The binder covers a mostly helical patch of its target, a DUF4123 domain-containing protein from Aquitalea. Two helical stretches and their neighbouring loops present a mix of aromatic, aliphatic, polar and charged side chains.

Target sequence: MLHVQKTKSHTTAEWLDELLTQVRQEKQNQLFAMIDLADDKNFILQTIRYHSTEPAHRLLLDNTAHQSVAESGPVLIAINTEQQPQVKLLLELMQIIENEPRLIFLIAQAHINLDQLTQRLTQATQVELEDGLLPMIFRFYDPRCLHIALSNLSPAEFKFLFEPIHAIHWQDRDGISSRINRPTEFSSLPDWPHQVLHLSDGSVQALSAWQQAEKWQQTHEATPDKFGLDNKEAMMQLLYQMQLLADEENLLSEPERNAFIDEKLQNTGKTNNHLKGN

The starting 74-residue minibinder: MSVLEKIEKEFEDLLKELEEGEDSDEVFKSFGKLMDKYMNNDDYDPEQKDEIHELFIELYFKLLEKYRELKKKQ

This is the structural model for those sequences.
Amino acid sequence: MLHVQKTKSHTTAEWLDELLTQVRQEKQNQLFAMIDLADDKNFILQTIRYHSTEPAHRLLLDNTAHQSVAESGPVLIAINTEQQPQVKLLLELMQIIENEPRLIFLIAQAHINLDQLTQRLTQATQVELEDGLLPMIFRFYDPRCLHIALSNLSPAEFKFLFEPIHAIHWQDRDGISSRINRPTEFSSLPDWPHQVLHLSDGSVQALSAWQQAEKWQQTHEATPDKFGLDNKEAMMQLLYQMQLLADEENLLSEPERNAFIDEKLQNTGKTNNHLKGN
Amino acid sequence: MSVLEKIEKEFEDLLKELEEGEDSDEVFKSFGKLMDKYMNNDDYDPEQKDEIHELFIELYFKLLEKYRELKKKQ
Repeated sequence: MLHVQKTKSHTTAEWLDELLTQVRQEKQNQLFAMIDLADDKNFILQTIRYHSTEPAHRLLLDNTAHQSVAESGPVLIAINTEQQPQVKLLLELMQIIENEPRLIFLIAQAHINLDQLTQRLTQATQVELEDGLLPMIFRFYDPRCLHIALSNLSPAEFKFLFEPIHAIHWQDRDGISSRINRPTEFSSLPDWPHQVLHLSDGSVQALSAWQQAEKWQQTHEATPDKFGLDNKEAMMQLLYQMQLLADEENLLSEPERNAFIDEKLQNTGKTNNHLKGN
Repeated sequence: MSVLEKIEKEFEDLLKELEEGEDSDEVFKSFGKLMDKYMNNDDYDPEQKDEIHELFIELYFKLLEKYRELKKKQ
């Protein structure tokens, strides 16, 4: 279903040029930057707020049950690509972010404004579990999770999220540029009949395992070469599979899970050595 | 002393604190407060605010570069 196009961009300027090219090819398309402010020690939000062009922006978690952490969540910024100072601001933000996968670009359909896009994206962050009334945050706005998040949407849920969107661009942990365009058969997708996305238990389990793999990687400061792997995304897939295996074993305590994962990763490291033979 | 020179002088104090082993989180908080001090001043015209803002972006990169150097030495 998802057709991800991968294009290696070597510099920030090259990536921006690809974005501007797509915006120019389809007149009236609107460019937005979505930045995950989690763990931000820097001044991304100050940079946006103090910029002399006063770029329009919205915190996606404002006016939700999670508004107390809105300044540590996603910010959506409207970029006027015909104003050079805002293009320069975008370059500066991309440089501040540097090698941290925090930035997603959204190209919206021509008549979508910031408030309309914000409303849809804010709704998409507030999902409900199938069996409960407790809202949770759906982290599609995090480039490290975007692929897993989109892969775990039904066709109707995908249509709900993508309705205002023409294209999504991001870079993964390895700096590989990726994009997803609106499918040509978009109108044939089923409509989502609700105001709130409902993730299945299987989707929640997958997203949780991915998050646990991220925590494991950070805690252990793991690198791909420790496992004979070429890149960070391959390592994350390995770690994600280990978390799924721990879930199958019903290992709930962190010491038991970590011991199991440590053992499995030692065996996988030996297995992965022949991948270097090419 | 120009406003840009005042900012650079105050920044050098922060850089020194980082080099002397002060808590990096507190140094970055102080940098944010320094930016607020000058950017919330309505006495500057738009061109001056642009210059001040561009200086703060440059100084942030210097602070980040120094922080990364110090982390590598640990």

The binder's helix 2 lies along the target's K41, F43, Q46 and Y50, while helix 3 runs from around S52 to K88, E92, Q95 and I96. All structures here are computed, and every effect on binding comes from a calculated interface score rather than an experiment. Each design adds one mutation to the template, the best binder so far.

## D36F

What does an aromatic ring do at position 36 of helix 2? D36F scores below the template. The aspartate hydrogen-bonds to the target's Q46 and Y50, which phenylalanine's side chain cannot do, and the mutant has no reliably modelled binding position.

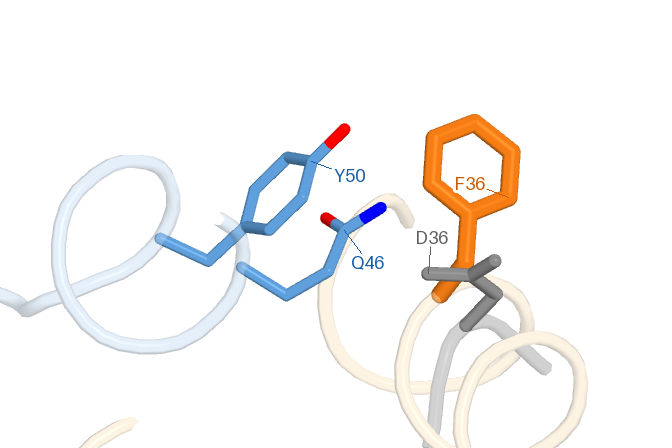
D36F beside Q46 and Y50, with the old side chain gray, the new one orange and target residues blue. Dashes in these pictures mark polar contacts in a single prediction; the description keeps to bonds found in a majority of the models.

## F56Y

How does helix 3 take an added hydroxyl? F56Y scores far below the template. The phenylalanine only grazes the target's F43, yet with tyrosine the predicted docking becomes uncertain. So marginal a contact does not explain the drop.

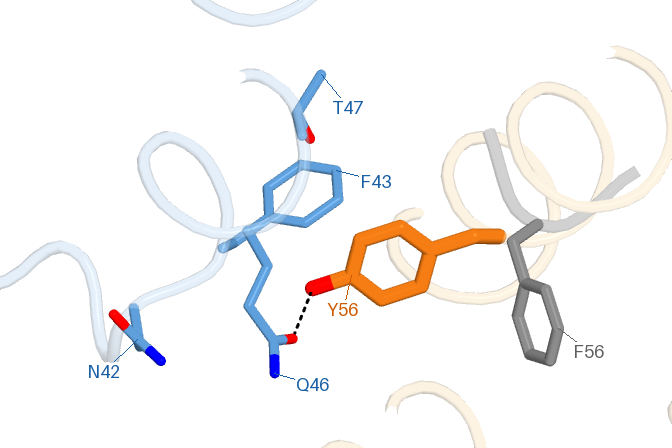
F56Y with the target's N42, F43, Q46 and T47.

## M39T

Can threonine stand in for methionine in helix 2? With M39T, the design scores below the template. Methionine rests against the target's Y50, and a short, branched threonine may not reach that ring, though the new complex is too uncertain to tell.

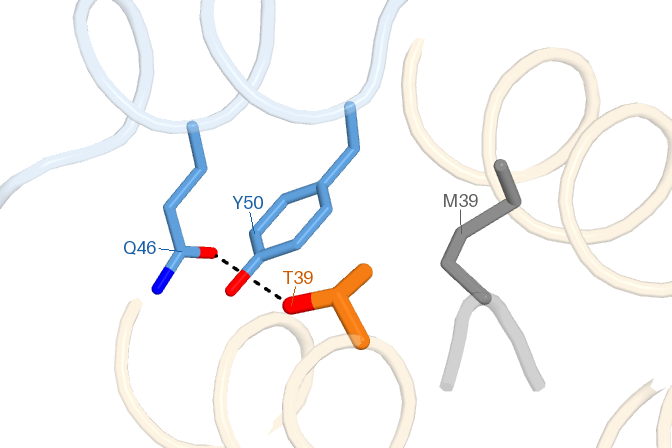
M39T near the target's Q46 and Y50.

## G32S

What happens when a glycine in helix 2 gains a side chain? G32S scores far above the template and replaces it. Glycine offered only a backbone hydrogen bond to the target's Q46. Serine keeps that and adds hydrogen bonds to N42 and Q46, suggesting that a small hydroxyl suits these polar amides. The binder's H53 also gains a hydrogen bond to the target's T47 backbone.

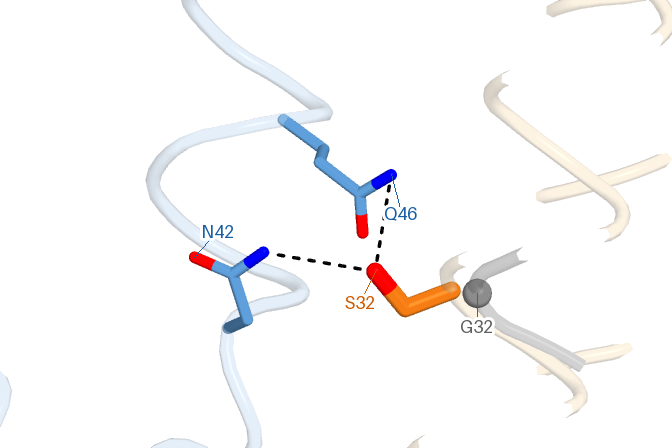
G32S with the target's N42 and Q46.

## I57V

Does it matter if position 57 in helix 3 loses one carbon? I57V comes in below the template. Isoleucine sits against the target's T47 in this template, whereas valine meets F43, and the binder's Y60 loses touch with the target's I96. The smaller side chain may fill the space less well.

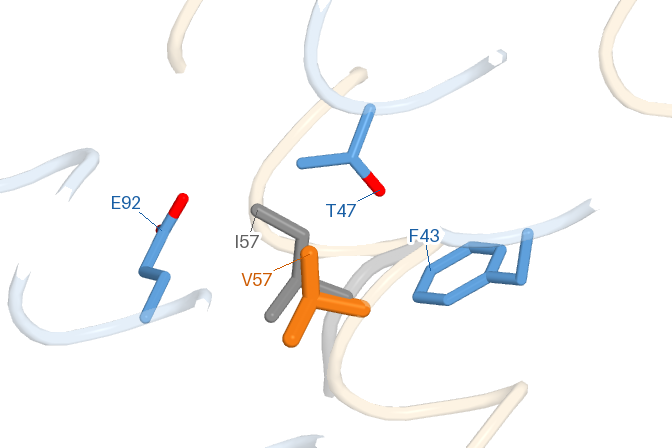
I57V among the target's F43, T47 and E92.

## I57M

What about a longer side chain there? I57M also scores below the template. Methionine keeps T47 and reaches the target's F43 and E92, while the binder's R68 gains a hydrogen bond to the target's I96 backbone. The extra contacts leave the result unexplained, though isoleucine's particular shape may matter.

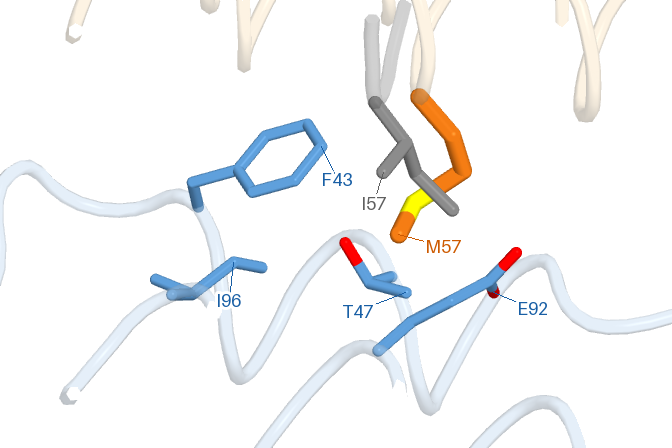
I57M with the target's F43, T47, E92 and I96.

## E54D

How does a shorter acid fare in helix 3? E54D scores above the template and is carried forward alongside S32. Both acids form a salt bridge with the target's K88 and sit near its like-charged E92, and the binder's Y60 slips off the target's I96. Aspartate may place the charge more favorably, but the contacts show no clear reason.

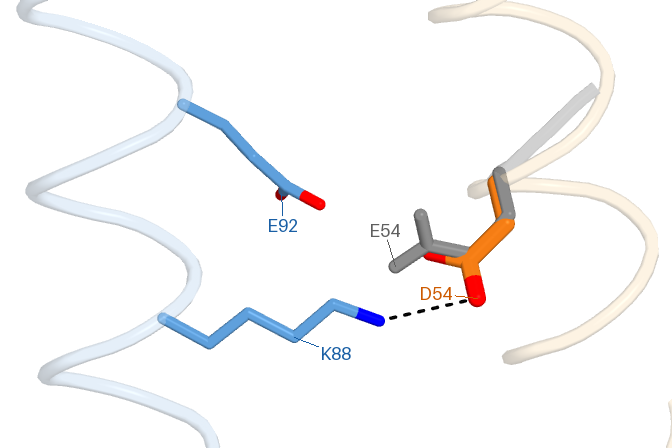
E54D beside the target's K88 and E92.

## D50L

What if the binder's D50, in helix 3, turns hydrophobic? The D50L design scores below the template. Aspartate hydrogen-bonds to the target's S52, whereas leucine lies against V69 and S72, with the binder docked differently. That polar contact may help hold the original arrangement.

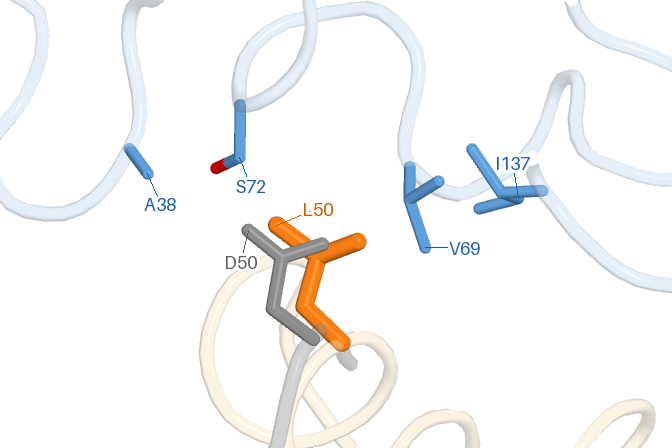
D50L, with the old binder laid onto the new pose, near the target's A38, V69, S72 and I137.

## M35L

Are methionine and leucine interchangeable in helix 2? M35L scores far below the template. Both touch the target's F43, Q46 and Y50. However, the binder's H53 loses its hydrogen bond to the target's T47 backbone, even as the binder's Y67 gains contact with K41. Branched leucine may fit less snugly than flexible methionine, unsettling the neighbouring interface.

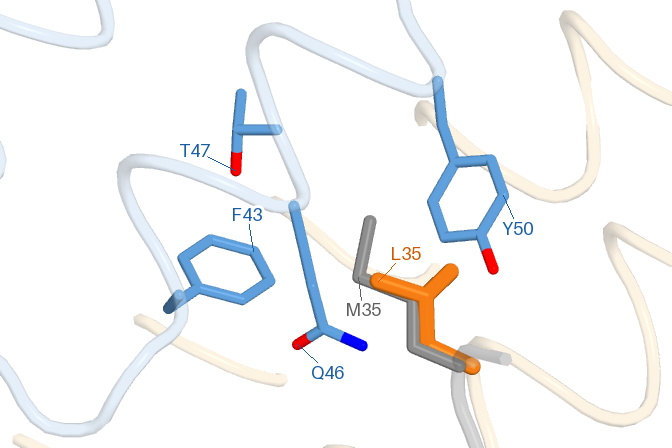
M35L among the target's F43, Q46, T47 and Y50.

## K49H

What does histidine do in place of a helix 3 lysine? K49H lands below the template. It keeps lysine's contact with the target's S52 and adds a hydrogen bond to the Y50 backbone. The binder's Y60 regains the target's I96 and its R68 forms a salt bridge with E100, while its N40 loses a hydrogen bond to Y50. These mostly added contacts do not account for the decline.

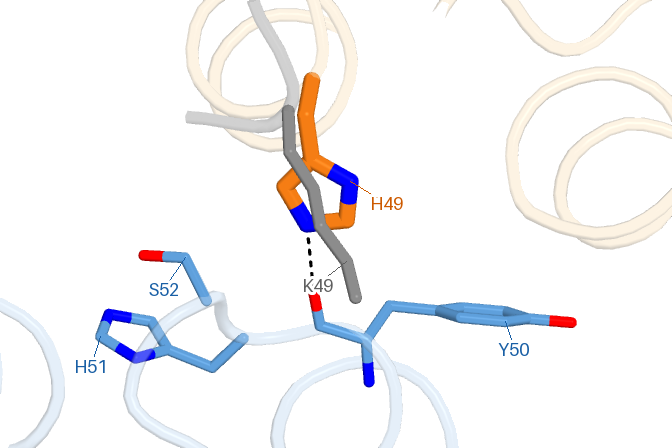
K49H with the target's Y50, H51 and S52.

## F28Y

How does helix 2 respond to a hydroxyl on the ring at position 28? F28Y scores above the template and joins S32 and D54 in it. Either ring lies against the target's K41, and the binder's N40 loses its hydrogen bond to Y50. A more polar ring may suit a lysine neighbour, but no new contact confirms this.

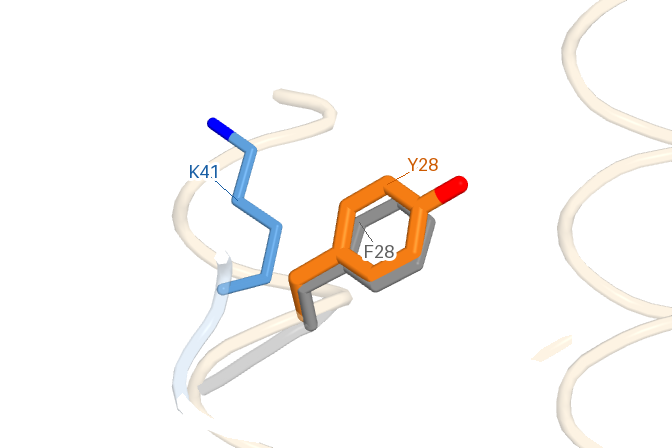
F28Y beside the target's K41.

## M35D

Can position 35 carry a charge? M35D scores far below the template, and the binder cannot be placed with confidence. Methionine nestles among the target's F43, Q46 and Y50, where a short acid would probably be costly to bury. Taken with leucine, this suggests that both shape and hydrophobicity count.

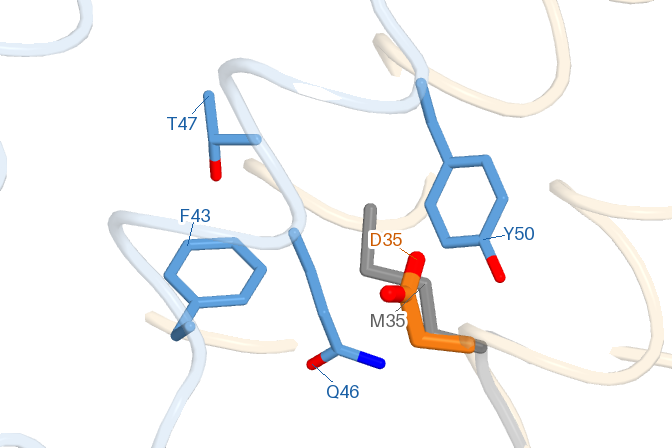
M35D, laid onto the earlier design's pose, with the target's F43, Q46, T47 and Y50.

## D36G

What if position 36 has no side chain? D36G puts the design far below the template. Hydrogen bonds to the target's Q46 and Y50 give way to faint contact. The binder's K49 leaves Y50 and S52 and its I57 leaves F43, although its N40 bonds to Y50 again. As with phenylalanine, losing the carboxylate is a likely cause, and glycine may also loosen the helix.

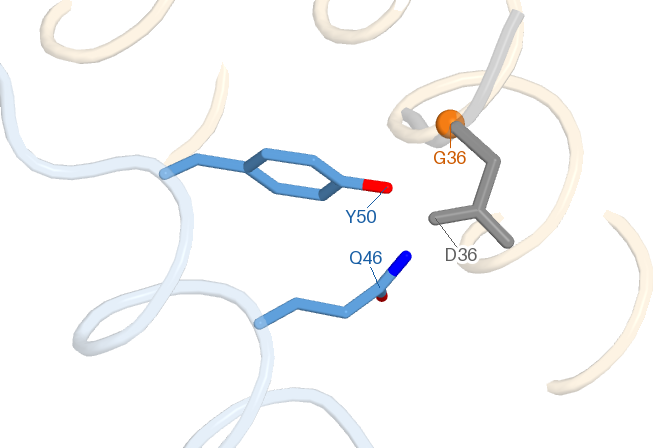
D36G near the target's Q46 and Y50.

## D54N

How does a neutral amide compare with the acid at position 54? D54N scores far below the template. The salt bridge to the target's K88 disappears, and asparagine only brushes K88 and E92. The binder's K49 loses the target's Y50 as its N40 regains a hydrogen bond there. Attraction to K88 seems to outweigh any repulsion from E92.

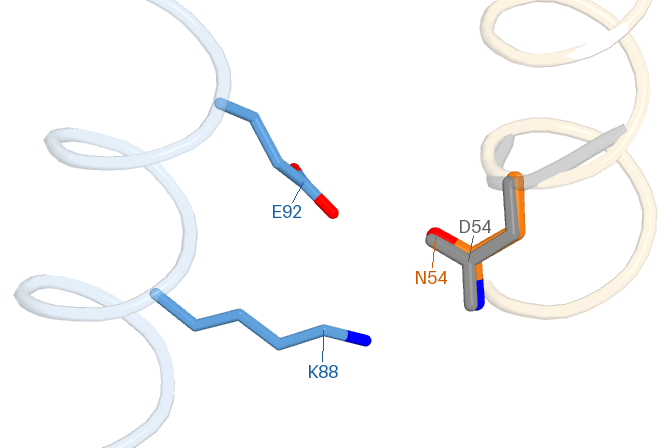
D54N with the target's K88 and E92.

## H53D

What does an acid do at position 53 of helix 3? With H53D, the score falls far below the template's. Histidine fits against the target's T47, Y50 and H51 and hydrogen-bonds to the T47 backbone. Aspartate lacks both the ring and its hydrogen-bond donor, which may be why no dependable docking emerges.

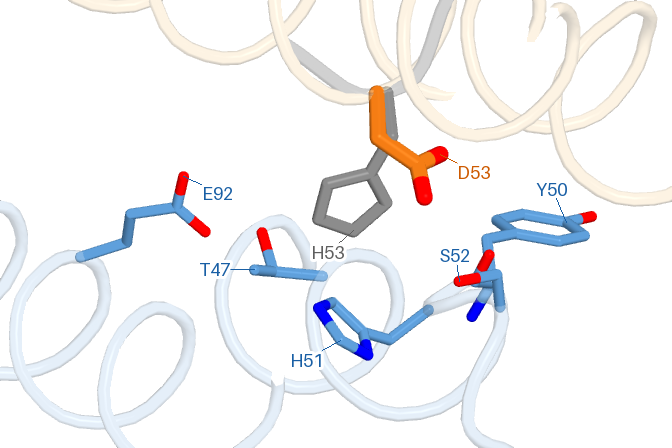
H53D, laid onto the earlier design's pose, with the target's T47, Y50, H51, S52 and E92.

## H53K

And a positive charge in the same place? H53K likewise scores far below the template. Lysine trades histidine's contacts for a salt bridge with the target's E92. The binder's K49 comes away from the target's Y50 and S52, and its D50 loses the hydrogen bond to S52, though its N40 regains one to Y50. Neither charge appears to replace the ring's fit.

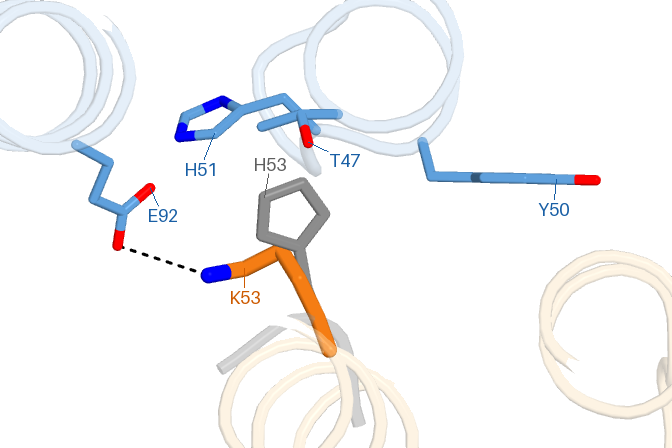
H53K with the target's T47, Y50, H51 and E92.

## D36K

What follows from reversing the charge at position 36? D36K scores far below the template, with no trustworthy model of the complex. Lysine is longer and cannot accept hydrogen bonds from the target's Q46 and Y50 as aspartate can. All three replacements tried here point to the value of that short acid.

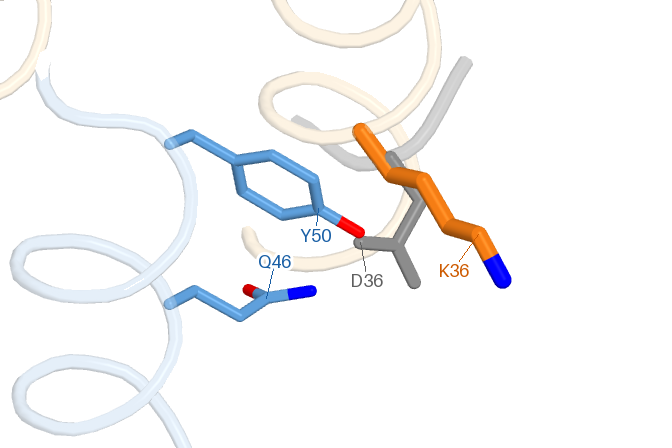
D36K beside the target's Q46 and Y50.

## What the target wants

The best design combines G32S, E54D and F28Y. It scores far above the start, and its interface is predicted with confidence.

Its sequence: MSVLEKIEKEFEDLLKELEEGEDSDEVYKSFSKLMDKYMNNDDYDPEQKDEIHDLFIELYFKLLEKYRELKKKQ

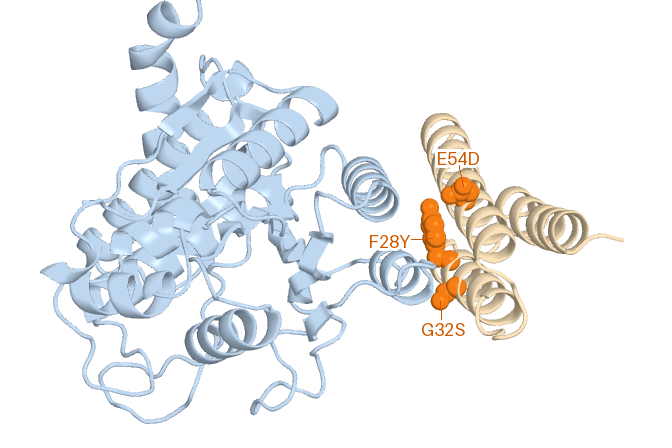
The final complex, with the target pale blue, the binder pale orange and side chains that differ from the start as orange spheres.

On helix 2, the predictions favor serine at 32 and aspartate at 36, which hydrogen-bond across the target's N42, Q46 and Y50. They favor methionines at 35 and 39 against the aromatic surface, and tyrosine at 28 beside K41.

On helix 3, they favor histidine at 53 against the target's T47, Y50 and H51, a short acid at 54 facing K88, and isoleucine at 57 by F43. Lysine at 49 and aspartate at 50 suit the region around S52, and phenylalanine is preferred to tyrosine at 56. The binder's D25, F31, Y60 and F61 also contact the target, but were never varied.

The predictions argue against removing the acids at 36, 50 or 54, or putting aspartate at 35 or either charge at 53. They also warn against assuming that similar hydrophobic side chains are interchangeable, or that extra contacts alone improve a design.